# Designing a minibinder against a bacterial acyl-CoA thioesterase

The target is an acyl-CoA thioesterase from bacteria.

Target sequence: MNENTQFEYEVLIREFHLDSFGHVNNAAYVQLYEEARWDFITKNGFGLDYVQKHQIGPVILDLQVRFKRELKNRETIKILSRTLEIVSPKIMVLEQSMIKADGKVASEATFTVGFFDMKERKLISANEDWLKACGVKLK
Starting binder: GSSSAEENAEARARVEAILARQRRKYRRVKANAGRYSPEEFAELEDHFELIIRLLEELLEELQ

This is the structural model for those sequences.
């Protein structure tokens, strides 16, 4: 049983998310997932100010996104986020999904996230602030 | 201890799989270089070269 915190982010699908055919652009899915991640880490004390002050923060090493159901203009959705696993002290996998207003799943994604030192330009072990911000339950 | 060595071996296998996937994506991007503006392609090269280097370094550390 995964005891890590599940975060929710509510977002309204708006016209600028759409391509010329009226469908949500594939790139917009990735941007919305990123928006959801920044929301919970910022609220949990690991926002842009922290990253800039300490010169450390997340880097996306890999992502996989599945597009299951169409998102409609002006639909309010929930983006769910939870850390799925810690692969090593330097790498974790974050699971995210988009839930439509009717409760059906529109998208599922996994993001492989490394913890990065901006000065040394190397992966480093995640600190407790990062793990806490991601809702990881420590034993 | 031995559990640390086993944990490193599992992590190494996961990192190898991720690295292989990133290398395949980069090869695809290079093969399709003409579909990008010069600026877009340069950004993609910077991205993949950084990510691949980070994964290679991590893989070496997990030996």
């Amino acid at each position: 049983m995964n005891e890590n915190t599940q975060f929710e982010y509510e977002v309204l699908i708006r016209e600028f998310h759409l391509d010329s055919f009226g469908h949500v652009n594939n790139a917009a899915y990735v941007q919305l997932y990123e928006e959801a991640r920044w929301d919970f880490i910022t609220k949990n004390g690991f926002g842009l100010d922290y990253v800039q002050k300490h010169q450390i923060g997340p880097v996306i090493l890999d992502l996989q996104v599945r597009f299951k159901r169409e998102l409609k203009n002006r639909e309010t959705i929930k983006i769910l986020s939870r850390t799925l696993e810690i692969v090593s002290p330097k790498i974790m996998v974050l699971e995210q999904s988009m839930i439509k207003a009717d409760g059906k799943v529109a998208s599922e994604a996994t993001f492989t996230v490394g913890f990065f030192d901006m000065k040394e330009r190397k992966l480093i072990s995640a600190n407790e602030d990062w793990l806490k911000a991601c809702g990881v339950k420590l034993k | 201890g031995s559990s640390s060595a086993e944990e490193n071996a599992e992590a190494r296998a996961r990192v190898e799989a991720i690295l292989a996937r990133q290398r395949r994506k980069y090869r695809r991007v290079k093969a399709n270089a003409g579909r990008y503006s010069p600026e877009e392609f340069a950004e993609l090269e910077d991205h993949f070269e950084l990510i691949i280097r980070l994964l290679e370094e991590l893989l070496e550390e997990l030996q």

Nothing here was measured in a binding experiment: the structures are models, and every effect described is a prediction.

## Helix 1 at target D62, helix 2 at target L61

The first mutant, compared with the starting design as the reference, combined K25→R/I51→V. Binder K25, on helix 1, formed a salt bridge with target D62, while binder I51, on helix 2, lay against target L61. The mutant was superior by the score and became the new reference. R25 kept the salt bridge and added an H-bond to the backbone of target L63, and V51 still rested on L61. Elsewhere, binder R21 now reached target Q64 and binder L55 met L61. Arginine can form more H-bonds than lysine, which probably helped, though the two replacements were not tested apart.

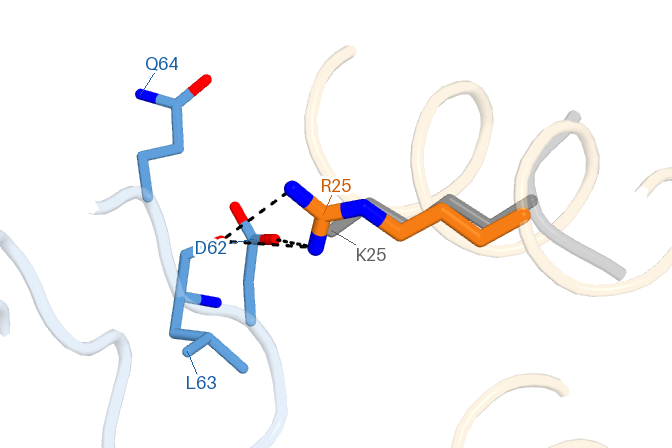
K25→R in the binder, with the old side chain in gray, the new one in orange and target residues D62, L63 and Q64 in blue. Only one of the repeated predictions is pictured each time, with dashes for its possible hydrogen bonds; some don't hold up in repeat predictions, and the text doesn't count them.

## The leucine face of helix 2

The next mutant carried I18→L/L54→E/L55→F/L58→S. In the reference, I18 on helix 1 touched target D62 and T112. The other three sat on helix 2: L54 against target F116, K122 and L123, L55 against L61, and L58 against K90 and I91. Predicted binding was far weaker, and the reference stayed in place. The model gave no trustworthy placement for this mutant, so there are no new contacts to interpret. A likely contributor is the charged E54, which would sit poorly beside the nonpolar F116 and L123.

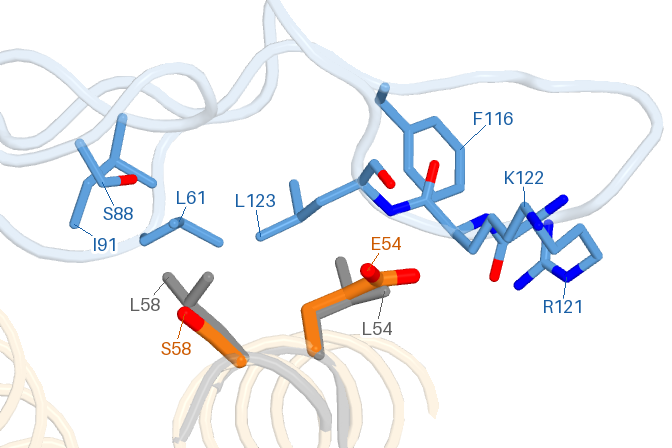
L54→E and L58→S in the binder, laid onto the earlier design's pose, with target L61, S88, I91, F116, R121, K122 and L123.

Four helix 2 positions changed in the following mutant, H47→T/R53→Y/L58→I/E61→D. H47 only brushed target I60. R53 made an H-bond to the backbone of target R121 despite the like charge nearby, L58 covered K90 and I91, and E61 formed a salt bridge with K90. The mutant scored below the reference, which was kept. I58 held its contacts and added L123, D61 preserved the salt bridge, and binder L54 gained L61. Against that, T47 had no steady contact, Y53 merely grazed R121, and binder R21 no longer lay against D62. Losing the R53 H-bond may have mattered, but the contacts do not settle it.

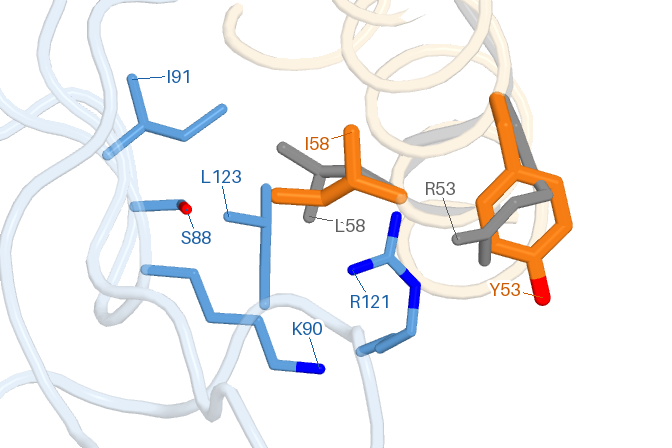
R53→Y and L58→I in the binder, with target S88, K90, I91, R121 and L123.

## Both helices, from target D62 to F116

I18→L/R21→K/L50→V/L55→I came next. I18 touched target D62 and T112; R21 paired with D62 and also contacted Q64; L50 lay on F116 and L55 on L61. By the score this mutant was inferior, so the reference was unchanged. L18 added L61 to its contacts, and K21 kept the salt bridge with D62 but lost Q64. V50 only brushed R121, I55 had no steady contact, and binder A11 came away from target V87. Valine is shorter than leucine, which may explain why position 50 no longer reached F116.

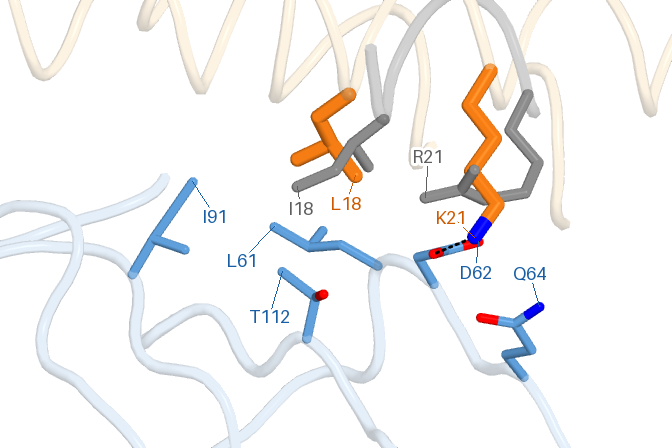
I18→L and R21→K in the binder, with target L61, D62, Q64, I91 and T112.

Aromatic side chains entered helix 2 in the mutant H47→F/L50→Y. H47 grazed target I60, and L50 rested on F116. The mutant scored far below the reference, which remained the best design. Yet F47 still grazed I60 and Y50 still met F116. The losses were on helix 1, where R21 gave up its packing on D62 and its H-bond to Q64, and Q22 lost its H-bond to D62. The extra bulk may have shifted the binder, but the contacts do not show this directly.

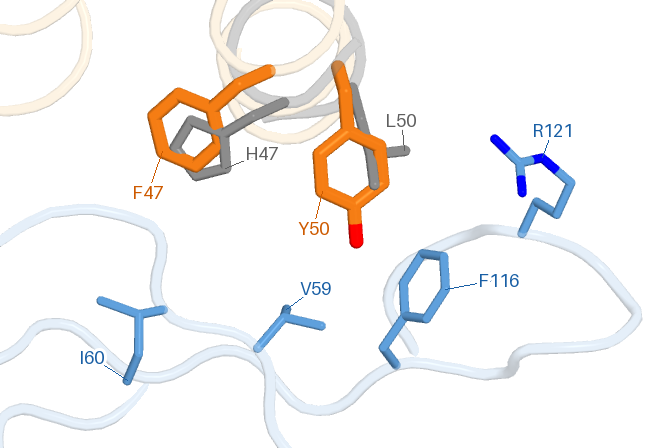
H47→F and L50→Y in the binder, with target V59, I60, F116 and R121.

The mutant A11→F/Q22→L/R53→G/L55→A touched both helices. A11 sat against target V87. Q22 made H-bonds to D62 and to the backbone of L61, R53 bonded to the backbone of R121, and L55 lay on L61. Predicted binding was much weaker, and the reference carried on. F11 spread over V87, S88 and I91, but L22 barely met L61, and neither G53 nor A55 kept a steady contact. Leucine cannot replace the H-bonds of Q22, a probable part of the loss.

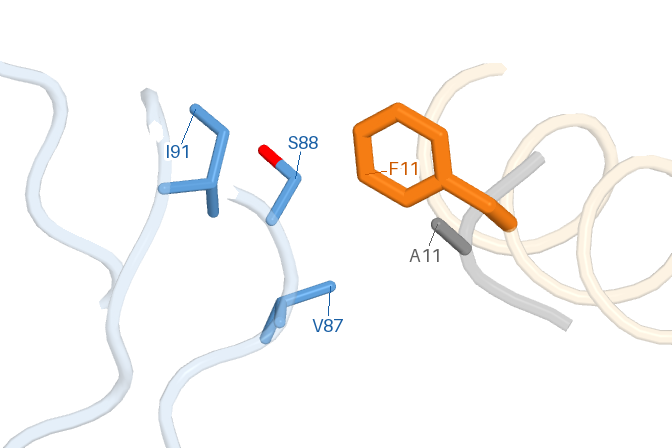
A11→F in the binder, with target V87, S88 and I91.

R14→H/Q22→F/L50→G/L54→A followed. R14 formed a salt bridge with target E85 and lay along V87; Q22 bonded to D62 and the L61 backbone; L50 covered F116; and L54 spanned F116, K122 and L123. This mutant was far inferior by the score, leaving the reference as it was. No dependable pose emerged, so its contacts cannot be read. Glycine and alanine offer little side chain to cover F116, which is a plausible reason.

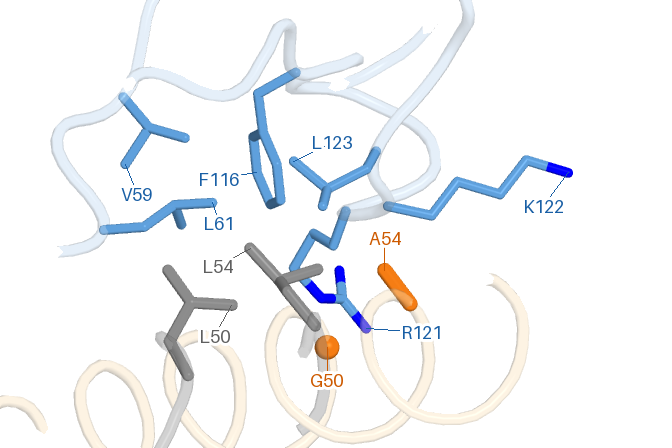
L50→G and L54→A in the binder, with target V59, L61, F116, R121, K122 and L123.

## Around target D62 and K90

The mutant R21→D/L55→H reversed a charge on helix 1. R21 held target D62 through a salt bridge and also bonded to Q64, while L55 rested on L61. The score fell far below that of the reference, which was retained. Again the model was not confident of any placement. D21 would have put a negative charge near the negative D62, so repulsion is a reasonable explanation, although L55→H changed at the same time.

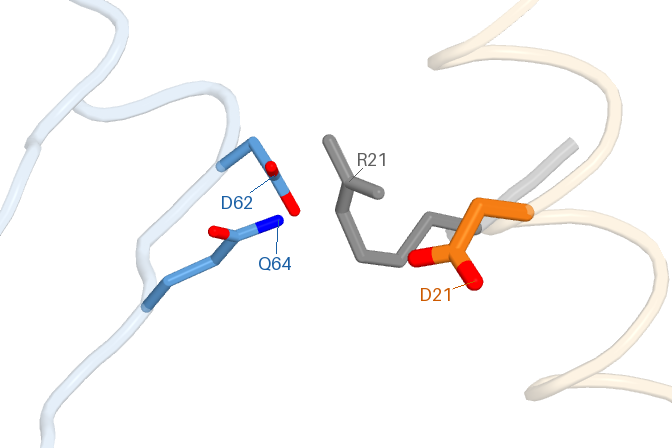
R21→D in the binder, with target D62 and Q64.

Smaller polar side chains were tried in Q22→N/V51→S. Q22 made H-bonds to target D62 and the L61 backbone, and V51 lay against L61. Predicted binding was weaker, and the reference held. N22 kept its bond to the L61 backbone but lost D62, and S51 still touched L61. Binder R21 lost its H-bond to Q64, and L55 left L61. Asparagine's shorter side chain may not have reached both partners.

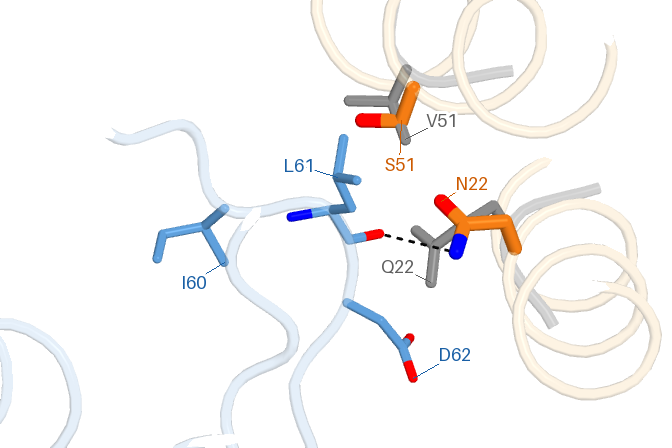
Q22→N and V51→S in the binder, with target I60, L61 and D62.

Near the end of helix 2, one mutant paired L58→V/E61→Q. L58 covered target K90 and I91, and E61 formed a salt bridge with K90. The mutant proved far inferior by the score and was not carried forward. V58 met I91 and L123, while Q61 made an H-bond to K90. On helix 1, A11 lost V87 and R21 lost Q64. Neutral glutamine cannot form a salt bridge with the lysine, which may account for some of the drop.

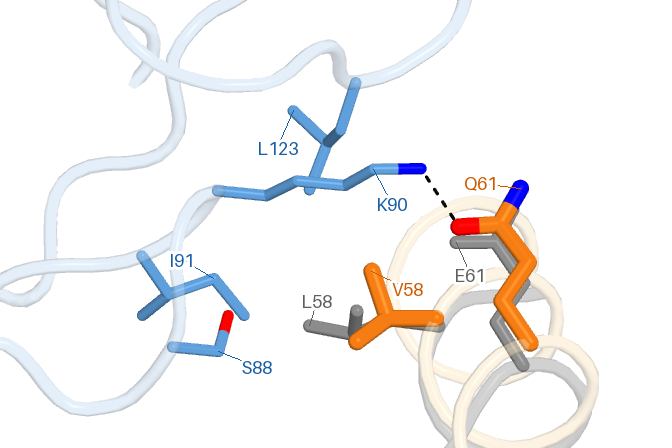
L58→V and E61→Q in the binder, with target S88, K90, I91 and L123.

Helix 1 alone changed in A11→V/I18→T/R21→Y/Q22→K. A11 touched target V87, I18 met D62 and T112, R21 paired with D62 and Q64, and Q22 bonded to D62 and the L61 backbone. Predicted binding was far weaker, and the reference stood. V11 kept V87, T18 kept only D62, and Y21 just brushed D62. K22 gained a salt bridge with D62, but binder R25 lost its own salt bridge there and its bond to the L63 backbone. The new lysine may have displaced R25 from the same acidic partner.

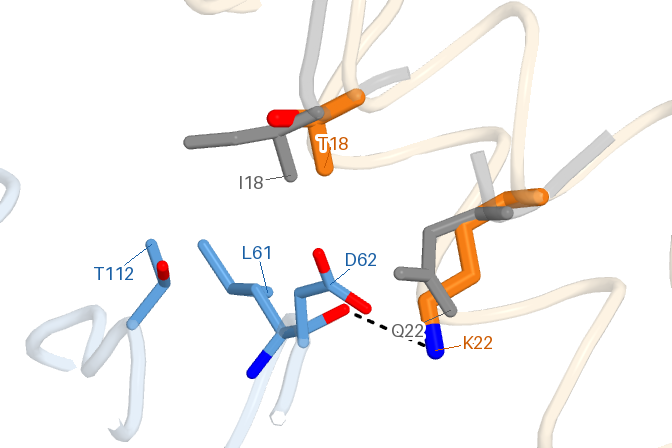
I18→T and Q22→K in the binder, with target L61, D62 and T112.

## The N-terminal loop and the helices behind it

The next mutant was S3→L/A17→E/I18→V/L44→K. S3, in the N-terminal loop, A17 on helix 1 and L44 on helix 2 had no steady contact with the target, while I18 touched D62 and T112. The mutant scored above the reference and replaced it. L3 now lay against target S88 and P89. V18 kept D62 but not T112, and E17 and K44 still had no steady contact. The nonpolar L3 probably helped by covering P89, but no test separated the four replacements.

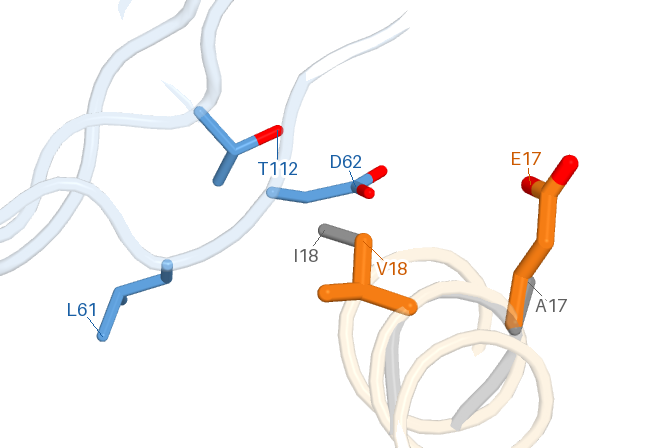
A17→E and I18→V in the binder, with target L61, D62 and T112.

## Helix 2 at target F116 and L61

With that design as the reference, L50→P/L54→V altered two helix 2 positions. L50 lay on target F116, and L54 on F116, K122 and L123. The result was far inferior by the score, and the reference was kept. P50 had no steady contact, and V54 retained only L123, so both lost F116. Proline fits poorly inside a helix, a likely source of trouble.

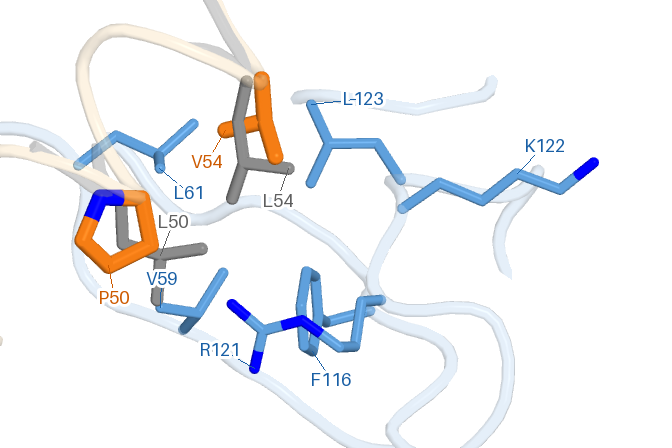
L50→P and L54→V in the binder, with target V59, L61, F116, R121, K122 and L123.

The mutant R14→E/V51→P/L54→F/L55→I drew on both helices. R14 formed its salt bridge with target E85 and lay along V87, V51 and L55 rested on L61, and L54 spanned F116, K122 and L123. Predicted binding dropped sharply, so the reference did not change. The model could not place this mutant with confidence. E14 would face E85 with the same charge, one plausible cause among the four replacements.

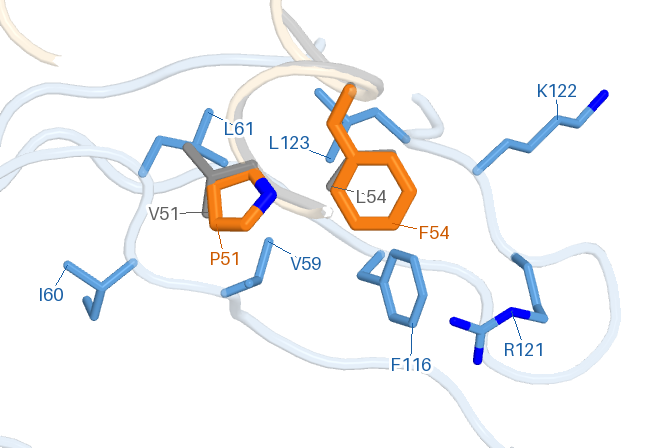
V51→P and L54→F in the binder, with target V59, I60, L61, F116, R121, K122 and L123.

## Target E85, the D62 patch and the outer contacts

R14→Y/Q22→M/R25→Y/H47→Y came next. R14 paired with target E85 and touched V87; Q22 bonded to D62 and the L61 backbone; R25 paired with D62 and bonded to the L63 backbone; and H47 grazed I60. The mutant scored below the reference, which stayed. Y14 met V87, V93 and T112, with an H-bond to T112, and Y47 bonded to the I60 backbone. M22, however, only packed against D62, and Y25 barely reached D62 and L63. The new contacts probably did not make up for the lost salt bridges to E85 and D62.

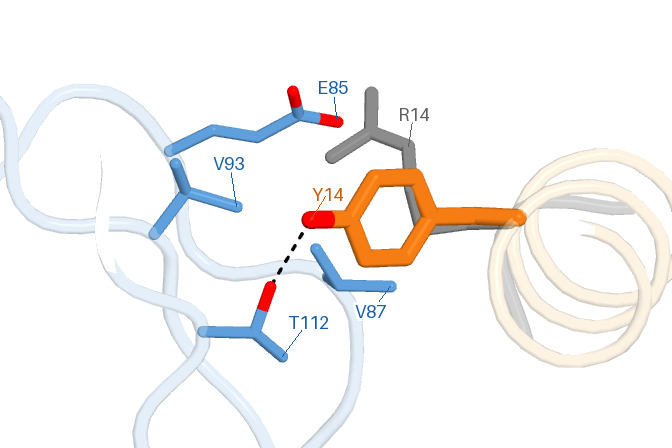
R14→Y in the binder, with target E85, V87, V93 and T112.

Another mutant joined G1→M/E57→W. G1, in the N-terminal loop, skimmed target P89, and E57 on helix 2 skimmed K122. By the score it was inferior to the reference, which was retained. M1 still skimmed P89 and W57 settled against K122, but binder R53 lost its H-bond to the R121 backbone. Tryptophan also removed a negative charge near the positive K122, which may have contributed.

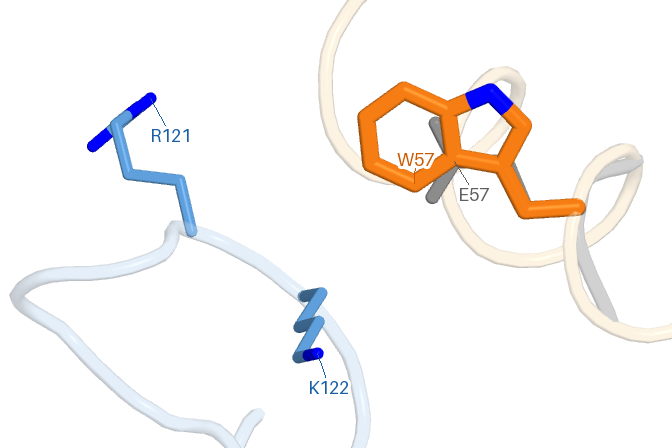
E57→W in the binder, with target R121 and K122.

## What this target wants from a binder

The best design overall was the S3→L/A17→E/I18→V/L44→K mutant, which also carried K25→R/I51→V. It was superior to the starting design by the score, and its interface was modelled with confidence.

Final binder: GSLSAEENAEARARVEEVLARQRRRYRRVKANAGRYSPEEFAEKEDHFELVIRLLEELLEELQ

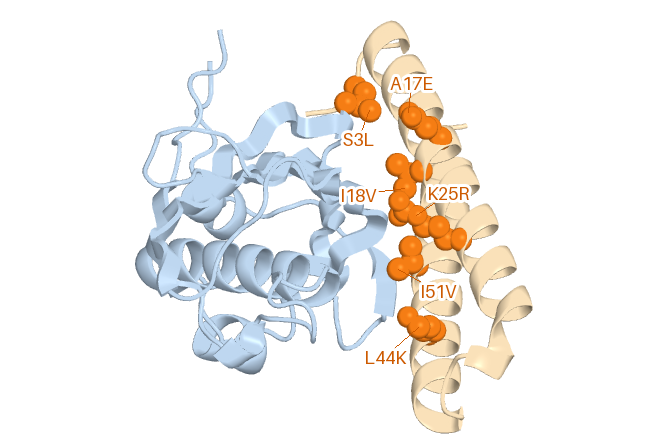
The whole final complex, with the target in pale blue, the binder in pale orange and the side chains that differ from the start as orange spheres.

Every mutant combined replacements, so these lessons describe what the predictions favor, not the proven effect of any one residue.

On helix 1, the predictions favor positive side chains facing target acids: R14 at E85, and R21 and R25 at D62. Q22 belongs to the same patch, bonding to D62 and the L61 backbone; every mutant that replaced it was inferior, even when K22 offered a new salt bridge. Acidic residues at 14 or 21 are best avoided. Position 11 suits a small alanine, though larger residues there were tried only alongside other changes. Position 18 accepted valine in the best design, while leucine and threonine appeared only in inferior mutants.

On helix 2, the predictions favor leucine at 50, 54, 55 and 58, covering target F116, L123, L61 and I91. Shorter, polar or aromatic replacements there all came in inferior mutants, some of which kept their local contacts. Valine at 51 suits L61. Proline at 50 or 51, glycine at 50 and a charge at 54 look like poor choices. R53 is worth keeping for its bond to the R121 backbone, and an acid at 61 for its salt bridge with K90.

In the N-terminal loop, a nonpolar residue at position 3 can add cover over S88 and P89.